# Tuning a nanobody against PhoU

Our target was the phosphate-specific transport system accessory protein PhoU, from Methylococcus.

Target sequence: MNQVTEGHSIRRYDGELRELHYKVLEMGTLVLTQVKEAVRSLKTGDVSLAAEIIEEDDQVDDLEVEADTEVVAQFARRCPKGSDLRLVMALSKAITDLERVGDEAVKIASCVERLYAVPADYPAEVPRNQVLVLADLVVKRFESALRIVDSWEAEQAQQFIASQREVSERFQQTLGGLMDNGGSDAGGANRAVNLVLVLKALERIACHAENLAEYVIYQAMGLVIRHHAV

Starting nanobody, numbered sequentially along the chain: QVQLQESGGGLVQAGGSLRLSCAVSGIRFEPYAFYWYRQAPGKQRELVAIILVVDIIHYADSAKGRFTISRDNTKNTVYLQMDNLKPEDTAVYYCNAERFGNEYWGQGTQVTVSS

Computed backbone of the complex, before any changes:
């Protein structure tokens, strides 16, 4: 029996740029699972799951370090130029956005712990479901962004960015719904605040997903891409 | 208890097909990345195919165009469809699951391709 568990996978991709690209995809899909599990913890009130996501944050940081190490290795071994340099730079930027998505998943999980700490703070079904509908949209946006990072096709990235307005409209609708309902009978400012914090984390995840698509366009065109989120 | 059980191996003539299955129990299936590796006698274990969450799929060059990896979240099972098999595909095939450095391995299933 081979003892692969003694180390990480060694020969998944030996091509220099293919290896960095794959590491970014690995990080991105793991971070996606954190977002999905954080949303699930809100849906079910599973505080144990929320705590697990918070604990995983150190592992996301480790993946960021591993990916950054590969970026440095690409520069040290290959001295990339032209479009290859732009690809390494785009992937390096993507690593930062992915780590920040992990941070936002932790924020959602922290809100879940606060919302379900005492019965008085439990989210009412209607406002929670409004946030969950937006969460499903944001998860699908992030999934699509990762598929664009995988394919690295600028036309797909342009189509993705063109549809960002629909996401922004859904955020505004959800925020408006929470504002209208939050002052009436919710009983707790704490409950309303935590749902808004979840909403803001979801908005930031969508912004990071858009940044990923912009990096694909940047690499293809050599344009300076301005970020939509801070 | 986490278990990965491969099945579907066996003896097949060159040009034939096999479908390997990896049944997974004891973990939440959906958040894991899954891998197929193979190891021929006297050779190093090599990657064959990868399926990440959201069905992002990559193949080793030796598998491209002939092998297809897939996953079924409702059956907690990963598949490797192998078409146009060649004698050089003879190996023990292993399923691997990974999440945040946690790895699980199956026991392997033998694939033998005769000329």
């Amino acid at each position: 029996m081979n003892q692969v568990t003694e180390g990480h996978s060694i020969r998944r991709y030996d091509g220099e740029l293919r290896e960095l690209h794959y590491k970014v995809l690995e990080m991105g899909t793991l971070v996606l699972t954190q977002v999905k599990e954080a949303v699930r913890s809100l849906k079910t009130g599973d505080v144990s799951l929320a705590a697990e996501i918070i604990e995983e944050d150190d592992q996301v940081d480790d993946l960021e370090v591993e990916a950054d190490t590969e970026v440095v290795a690409q520069f040290a071994r290959r001295c990339p130029k032209g479009s290859d340099l732009r690809l390494v730079m785009a992937l390096s930027k993507a690593i930062t956005d992915l780590e920040r998505v992990g941070d936002e998943a932790v924020k959602i999980a922290s809100c879940v712990e606060r919302l379900y700490a005492v019965p008085a703070d439990y989210p009412a079904e209607v406002p929670r479901n409004q946030v969950l509908v937006l969460a499903d949209l944001v998860v699908k946006r992030f999934e699509s962004a990762l598929r664009i990072v995988d394919s690295w096709e600028a036309e797909q990235a342009q189509q993705f960015i063109a549809s960002q307005r629909e996401v922004s409209e859904r955020f505004q609708q959800t925020l408006g719904g929470l504002m209208d309902n939050g002052g009436s009978d919710a009983g707790g400012a704490n409950r309303a605040v935590n749902l808004v914090l979840v909403l803001k984390a979801l908005e930031r995840i969508a912004c990071h997903a858009e940044n990923l698509a912009e990096y694909v366009i940047y690499q293809a065109m050599g344009l300076v891409i301005r970020h939509h989120a801070v | 208890q986490v278990q990965l059980q491969e099945s579907g191996g066996g003896l097949v003539q060159a040009g034939g097909s096999l479908r390997l299955s990896c049944a997974v129990s004891g973990i939440r299936f959906e958040p894991y990345a899954f891998y197929w590796y193979r190891q021929a006698p006297g050779k190093q274990r090599e990657l064959v195919a990868i399926i990440l969450v959201v069905d992002i799929i990559h193949y080793a060059d030796s598998a491209k165009g002939r092998f297809t990896i897939s996953r079924d979240n409702t059956k907690n099972t990963v598949y490797l469809q192998m078409d146009n098999l060649k004698p050089e595909d003879t190996a023990v095939y292993y399923c691997n699951a990974e999440r945040f450095g946690n790895e699980y391995w199956g026991q392997g299933t033998q694939v033998t391709v005769s000329s």

Every structure and outcome here came from computation, not from measurement.

## 1. P31M+R99N

We began with P31M+R99N, which ranked worse than the starting design, our initial template. In CDR1, M31 kept proline's contact with target T33 and also reached K36 and E37. In CDR3, R99 had hydrogen-bonded to target T33 and formed a salt bridge with E56, whereas the shorter, neutral asparagine only grazed L30 and T33. The pose shifted too. Losing that charge pair was a plausible cause, though the mutations could not be separated.

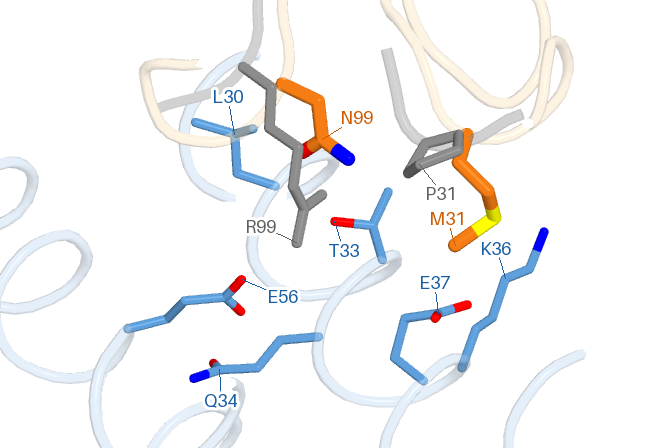
P31M+R99N near target T33, K36, E37 and E56, with old side chains gray, new ones orange and target residues blue. Only one of the repeated predictions is pictured each time, with dashes for its possible hydrogen bonds; a bond that most other predictions lack is treated as absent in the text.

## 2. P31S

On its own, P31S was expected to enhance affinity. Serine still rested against target T33 and added a hydrogen bond to E37, which also gained a salt bridge from binder R99. The benefit might have come from these contacts, or simply from freeing the loop of proline's rigid ring. This mutant became the template.

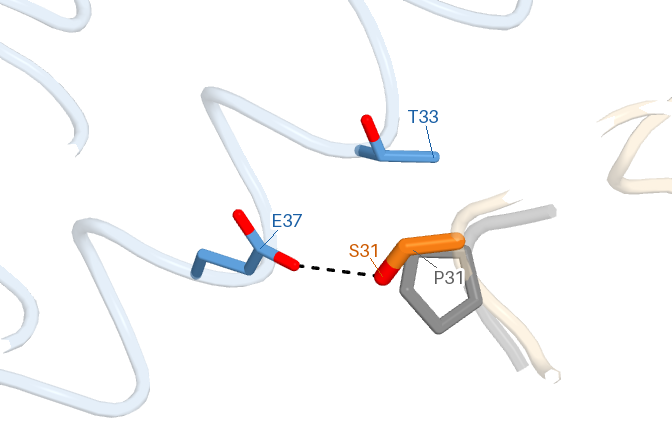
P31S beside target T33 and E37.

## 3. V54K+R99K

Next came V54K+R99K, and it ranked far worse. In CDR2, V54 had lain against target E143 and R147, while binder R99 had engaged target T33, E37 and E56. The mutant could not be placed reliably, so we had no new contacts to read. A lysine beside the target's positive R147 might have been unwelcome, but either mutation could have been responsible.

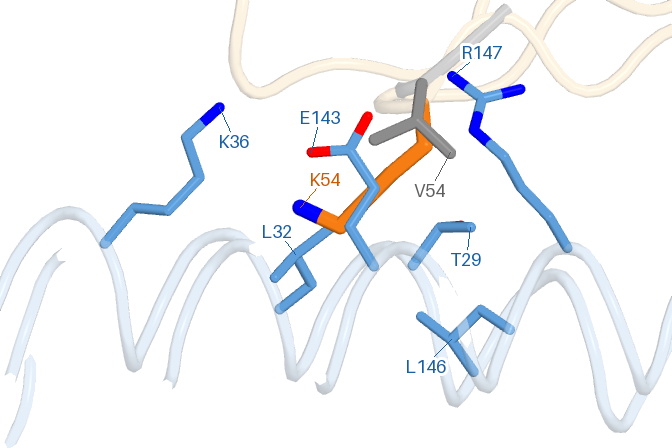
V54K laid onto the template's pose, near target E143 and R147.

## 4. S31E+R99N

S31E+R99N was expected to reduce affinity sharply, and again no dependable pose emerged. In the template, both positions had interacted with target E37. Adding a negative charge there while removing a positive one probably suited this acidic patch poorly.

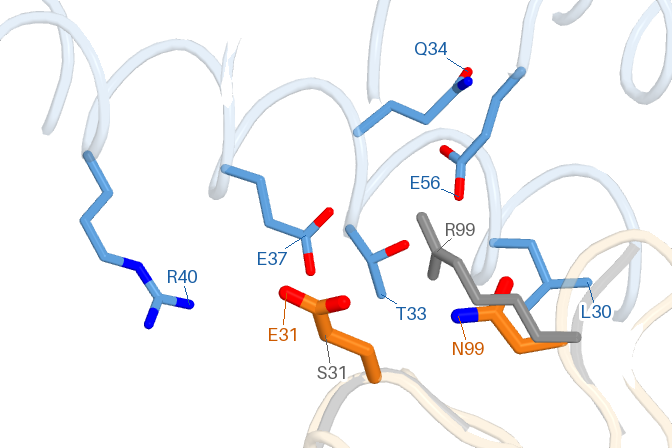
S31E+R99N laid onto the template's pose, near target T33, E37 and E56.

## 5. R99K

What about R99K alone? It ranked far worse than the template. Lysine kept the salt bridges to target E37 and E56, but the hydrogen bond to T33 disappeared. The pose moved, and binder V53 also lost touch with target T33. So charge was apparently not enough: arginine's broad, flat tip can engage several partners at once in a way lysine's amine cannot easily copy.

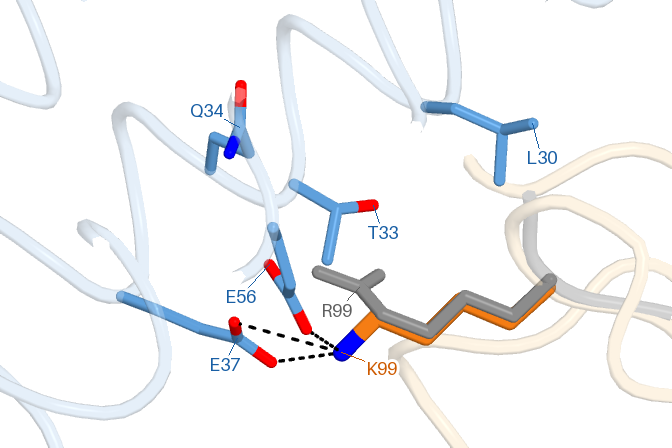
R99K among target T33, E37 and E56.

## 6. S31K

With S31K, the ranking stayed about the same. Lysine leaned on target E37, giving up serine's hydrogen bond to it and the contact with T33. Binder R99 also lost its bridge to target E37. Those interactions therefore looked dispensable, or at least replaceable. The template kept S31.

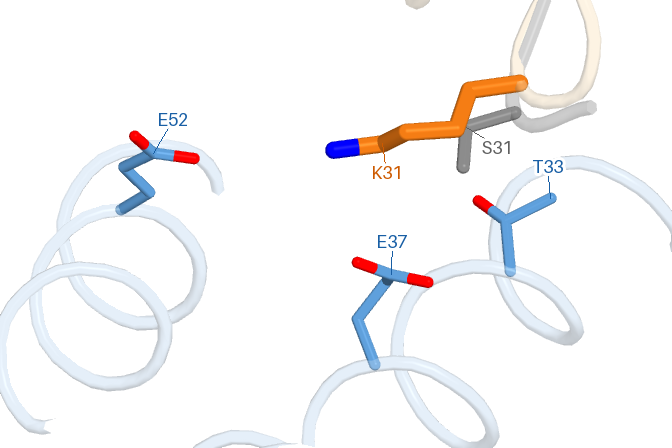
S31K near target T33, E37 and E52.

## 7. S31A

S31A was expected neither to help nor to hurt. Alanine's methyl group cannot hydrogen-bond, and it only brushed target L30, T33 and E37. Since serine, lysine and alanine fared alike, the earlier gain probably came mostly from removing proline. Again, serine stayed.

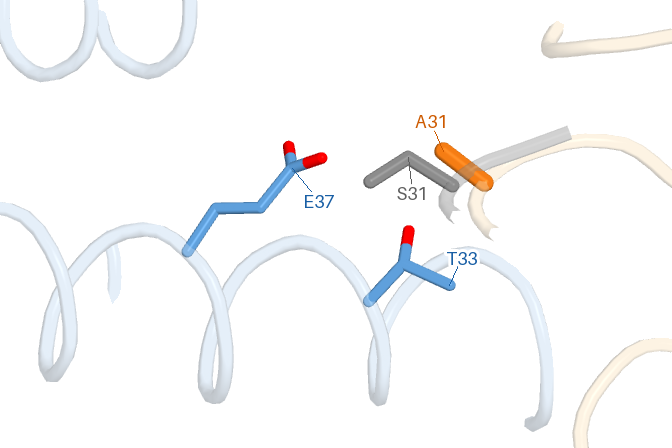
S31A beside target T33 and E37.

## 8. I50A+R99L

The pair I50A+R99L ranked worse. In CDR2, A50 still touched target Y22, as isoleucine had. Binder L99 lay against target T33, but a hydrocarbon side chain could preserve neither arginine's hydrogen bond nor its salt bridges. The nanobody shifted, and its R28 lost a bridge to target E52. The missing polar contacts offered a likely explanation, although I50A might have contributed.

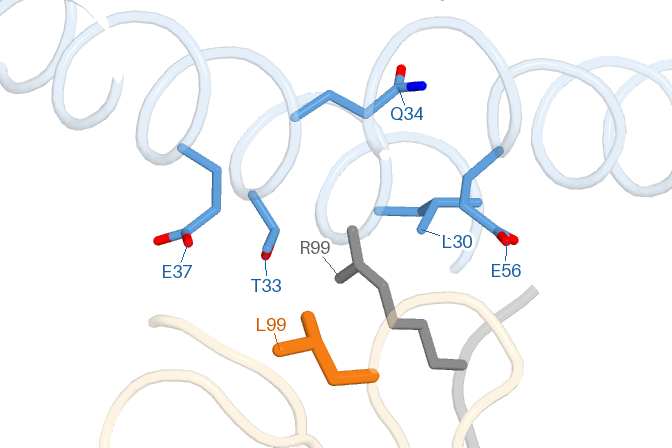
R99L near target T33, E37 and E56.

## 9. L52V

L52V, in CDR2, was expected to hurt a great deal. Leucine had spanned target Y22, L25 and T29 along one face of a helix. Valine, just a carbon smaller, reached only T29, and binder Y35 lost both its hydrogen bond and its packing with target Y22. This spot seemed to need reach as well as hydrophobicity.

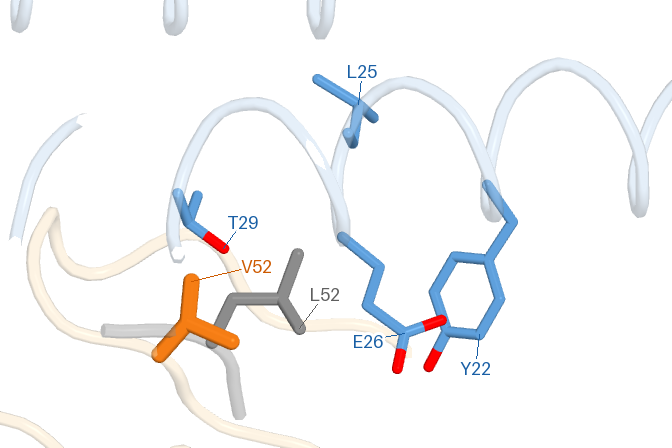
L52V facing target Y22, L25 and T29.

## 10. R28G+I56T

R28G+I56T ranked far worse, and its placement on the target was uncertain. In the template, R28 in CDR1 had formed salt bridges with target E37 and E52, and I56 in CDR2 had sat against target L25 and D150. Glycine removed the charge, while threonine offered less nonpolar surface. Either loss could have mattered.

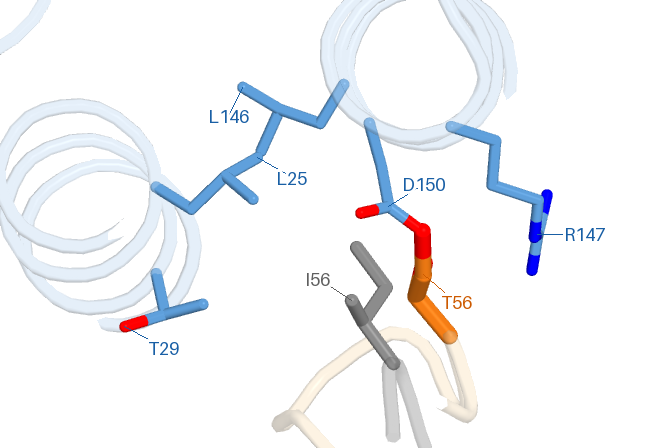
I56T near target L25, L146 and D150.

## 11. L52W+R99V

For L52W+R99V, a large reduction in affinity was expected. Tryptophan contacted target L25, E26 and T29 but missed Y22, which binder Y35 also let go as the pose changed. Binder V99 made no lasting contact in place of arginine's network. Extra bulk at position 52 had not preserved leucine's fit, though losing R99 might have been enough to explain the result.

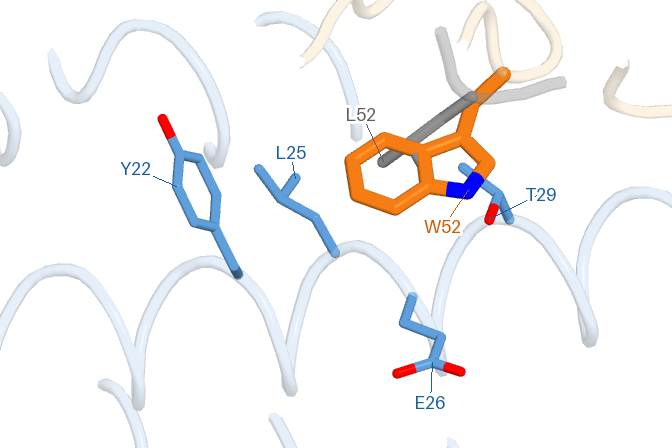
L52W facing target Y22, L25, E26 and T29.

## 12. F100M

F100M, in CDR3, ranked worse. Phenylalanine had nestled among target L30, Q34, E56, Q59, V60 and L63. Methionine kept all but L63, while the pose shifted and binder R99 lost its bridge to target E37. A broad, rigid ring probably filled this site better than a slender, flexible chain.

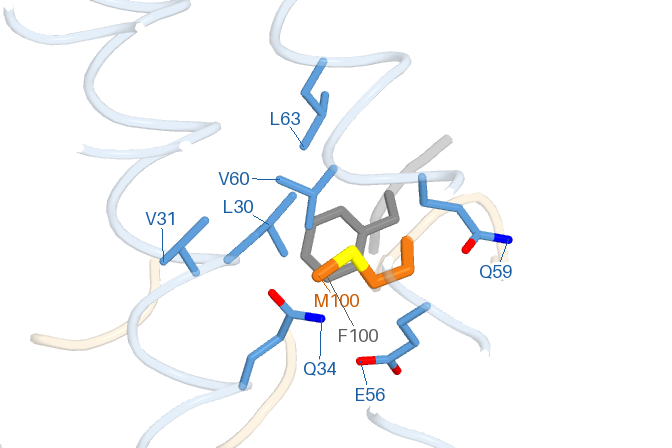
F100M among target L30, Q34, V60 and L63.

## 13. S31T+R99Y

Together, S31T+R99Y were expected to hurt badly. Threonine stayed against target T33 without serine's hydrogen bond to E37. Tyrosine lay across target L30, T33 and E56 and hydrogen-bonded to E56, but it could not form salt bridges, and the nanobody moved. Given the tolerance seen at position 31, replacing R99 was the likelier culprit.

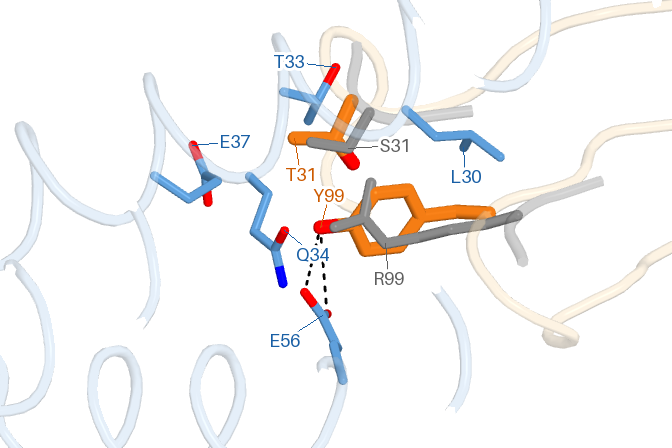
S31T+R99Y near target L30, T33, E37 and E56.

## 14. V54I+H58N

V54I+H58N, both in CDR2, ranked better and became the new template. Isoleucine kept valine's packing with target E143 and R147, along with the backbone hydrogen bond to R147, and extended to T29 and L32. Binder position 58 stayed marginal: histidine had skimmed target L25 and D150, and asparagine skimmed Y22. Fuller hydrophobic packing by I54 was the natural reading, even though binder L52 lost contact with target T29, but neither mutation was tested alone.

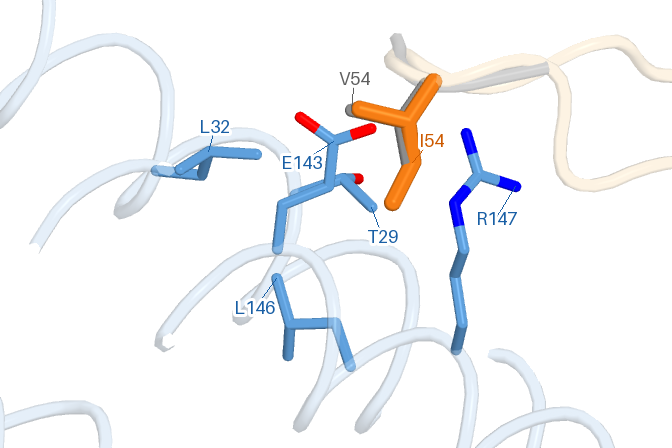
V54I among target T29, L32, E143 and R147.

## 15. V53W+E98S

Against that template, V53W+E98S was expected to reduce affinity. In CDR2, tryptophan added target L30 to valine's contacts with T29 and T33. In CDR3, serine removed a negative charge near target E26 and made no steady contact itself. Both sounded favorable, so the contacts did not really explain the outcome. One clue was that binder S31 came away from target T33, perhaps crowded by the large ring.

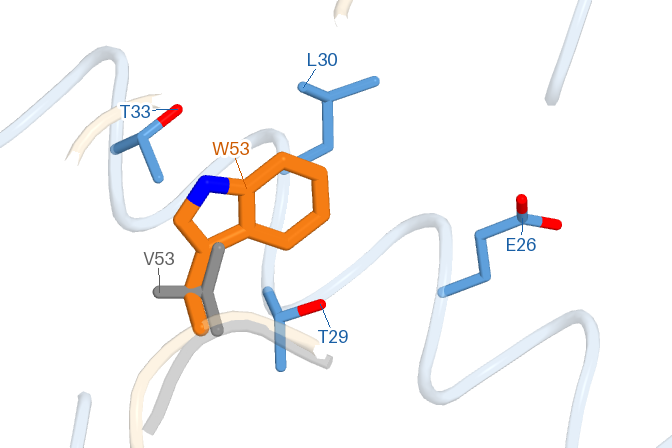
V53W beside target T29, L30 and T33.

## 16. V53P+G101R

V53P+G101R was expected to enhance affinity, and both mutations were carried forward. Proline kept valine's contacts with target T29 and T33, and binder L52 regained target T29. In CDR3, G101 had made no stable contact. Arginine there formed salt bridges with target D58 and D62, lay against Q59 and made a backbone hydrogen bond with it. Reaching this acidic patch probably helped, although proline's share remained unknown.

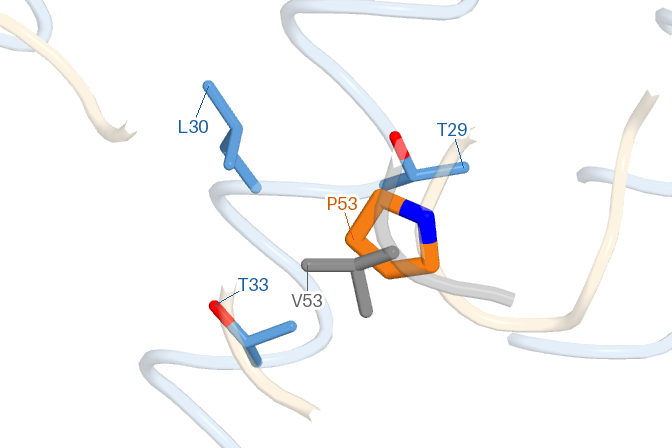
V53P beside target T29, L30 and T33.

## What this target asked of a binder

The best design carried P31S+V53P+V54I+H58N+G101R. It ranked far better than the start, with a confidently predicted interface.

Final sequence: QVQLQESGGGLVQAGGSLRLSCAVSGIRFESYAFYWYRQAPGKQRELVAIILPIDIINYADSAKGRFTISRDNTKNTVYLQMDNLKPEDTAVYYCNAERFRNEYWGQGTQVTVSS

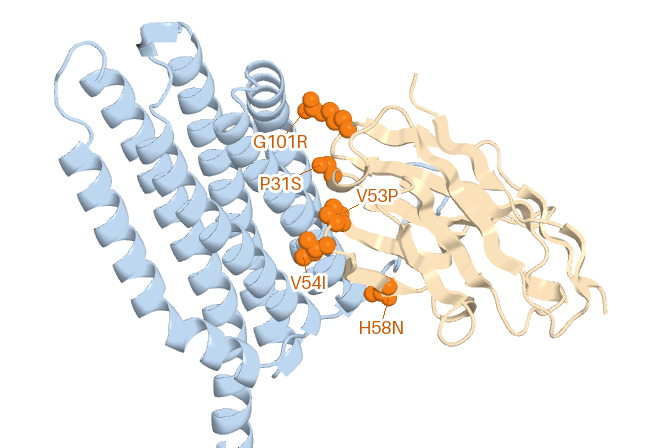
The whole final complex, with the target pale blue, the binder pale orange and side chains that differ from the start as orange spheres.

So what did the predictions favor? First, arginines facing the target's acids: binder R28 at target E37 and E52, binder R99 at target T33, E37 and E56, and binder R101 at target D58 and D62. The case was strongest for R99, since every mutant lacking it ranked worse, even the one with only a lysine swap. R28 and R101 were examined only in paired mutations.

Second, they favored well-fitted hydrophobic side chains against the helices: leucine at binder position 52, reaching target Y22 and L25, and phenylalanine at binder position 100, reaching target L63. The binder's I50, P53, I54 and I56 completed that surface. Its position 31 was more forgiving, with serine, alanine or lysine all acceptable in place of proline.

Finally, the predictions argued against replacing the binder's R99, shortening L52 or trading F100's ring for methionine. With less certainty, because they came in pairs, they also disfavored glutamate at 31, tryptophan at 52 or 53, and lysine at 54.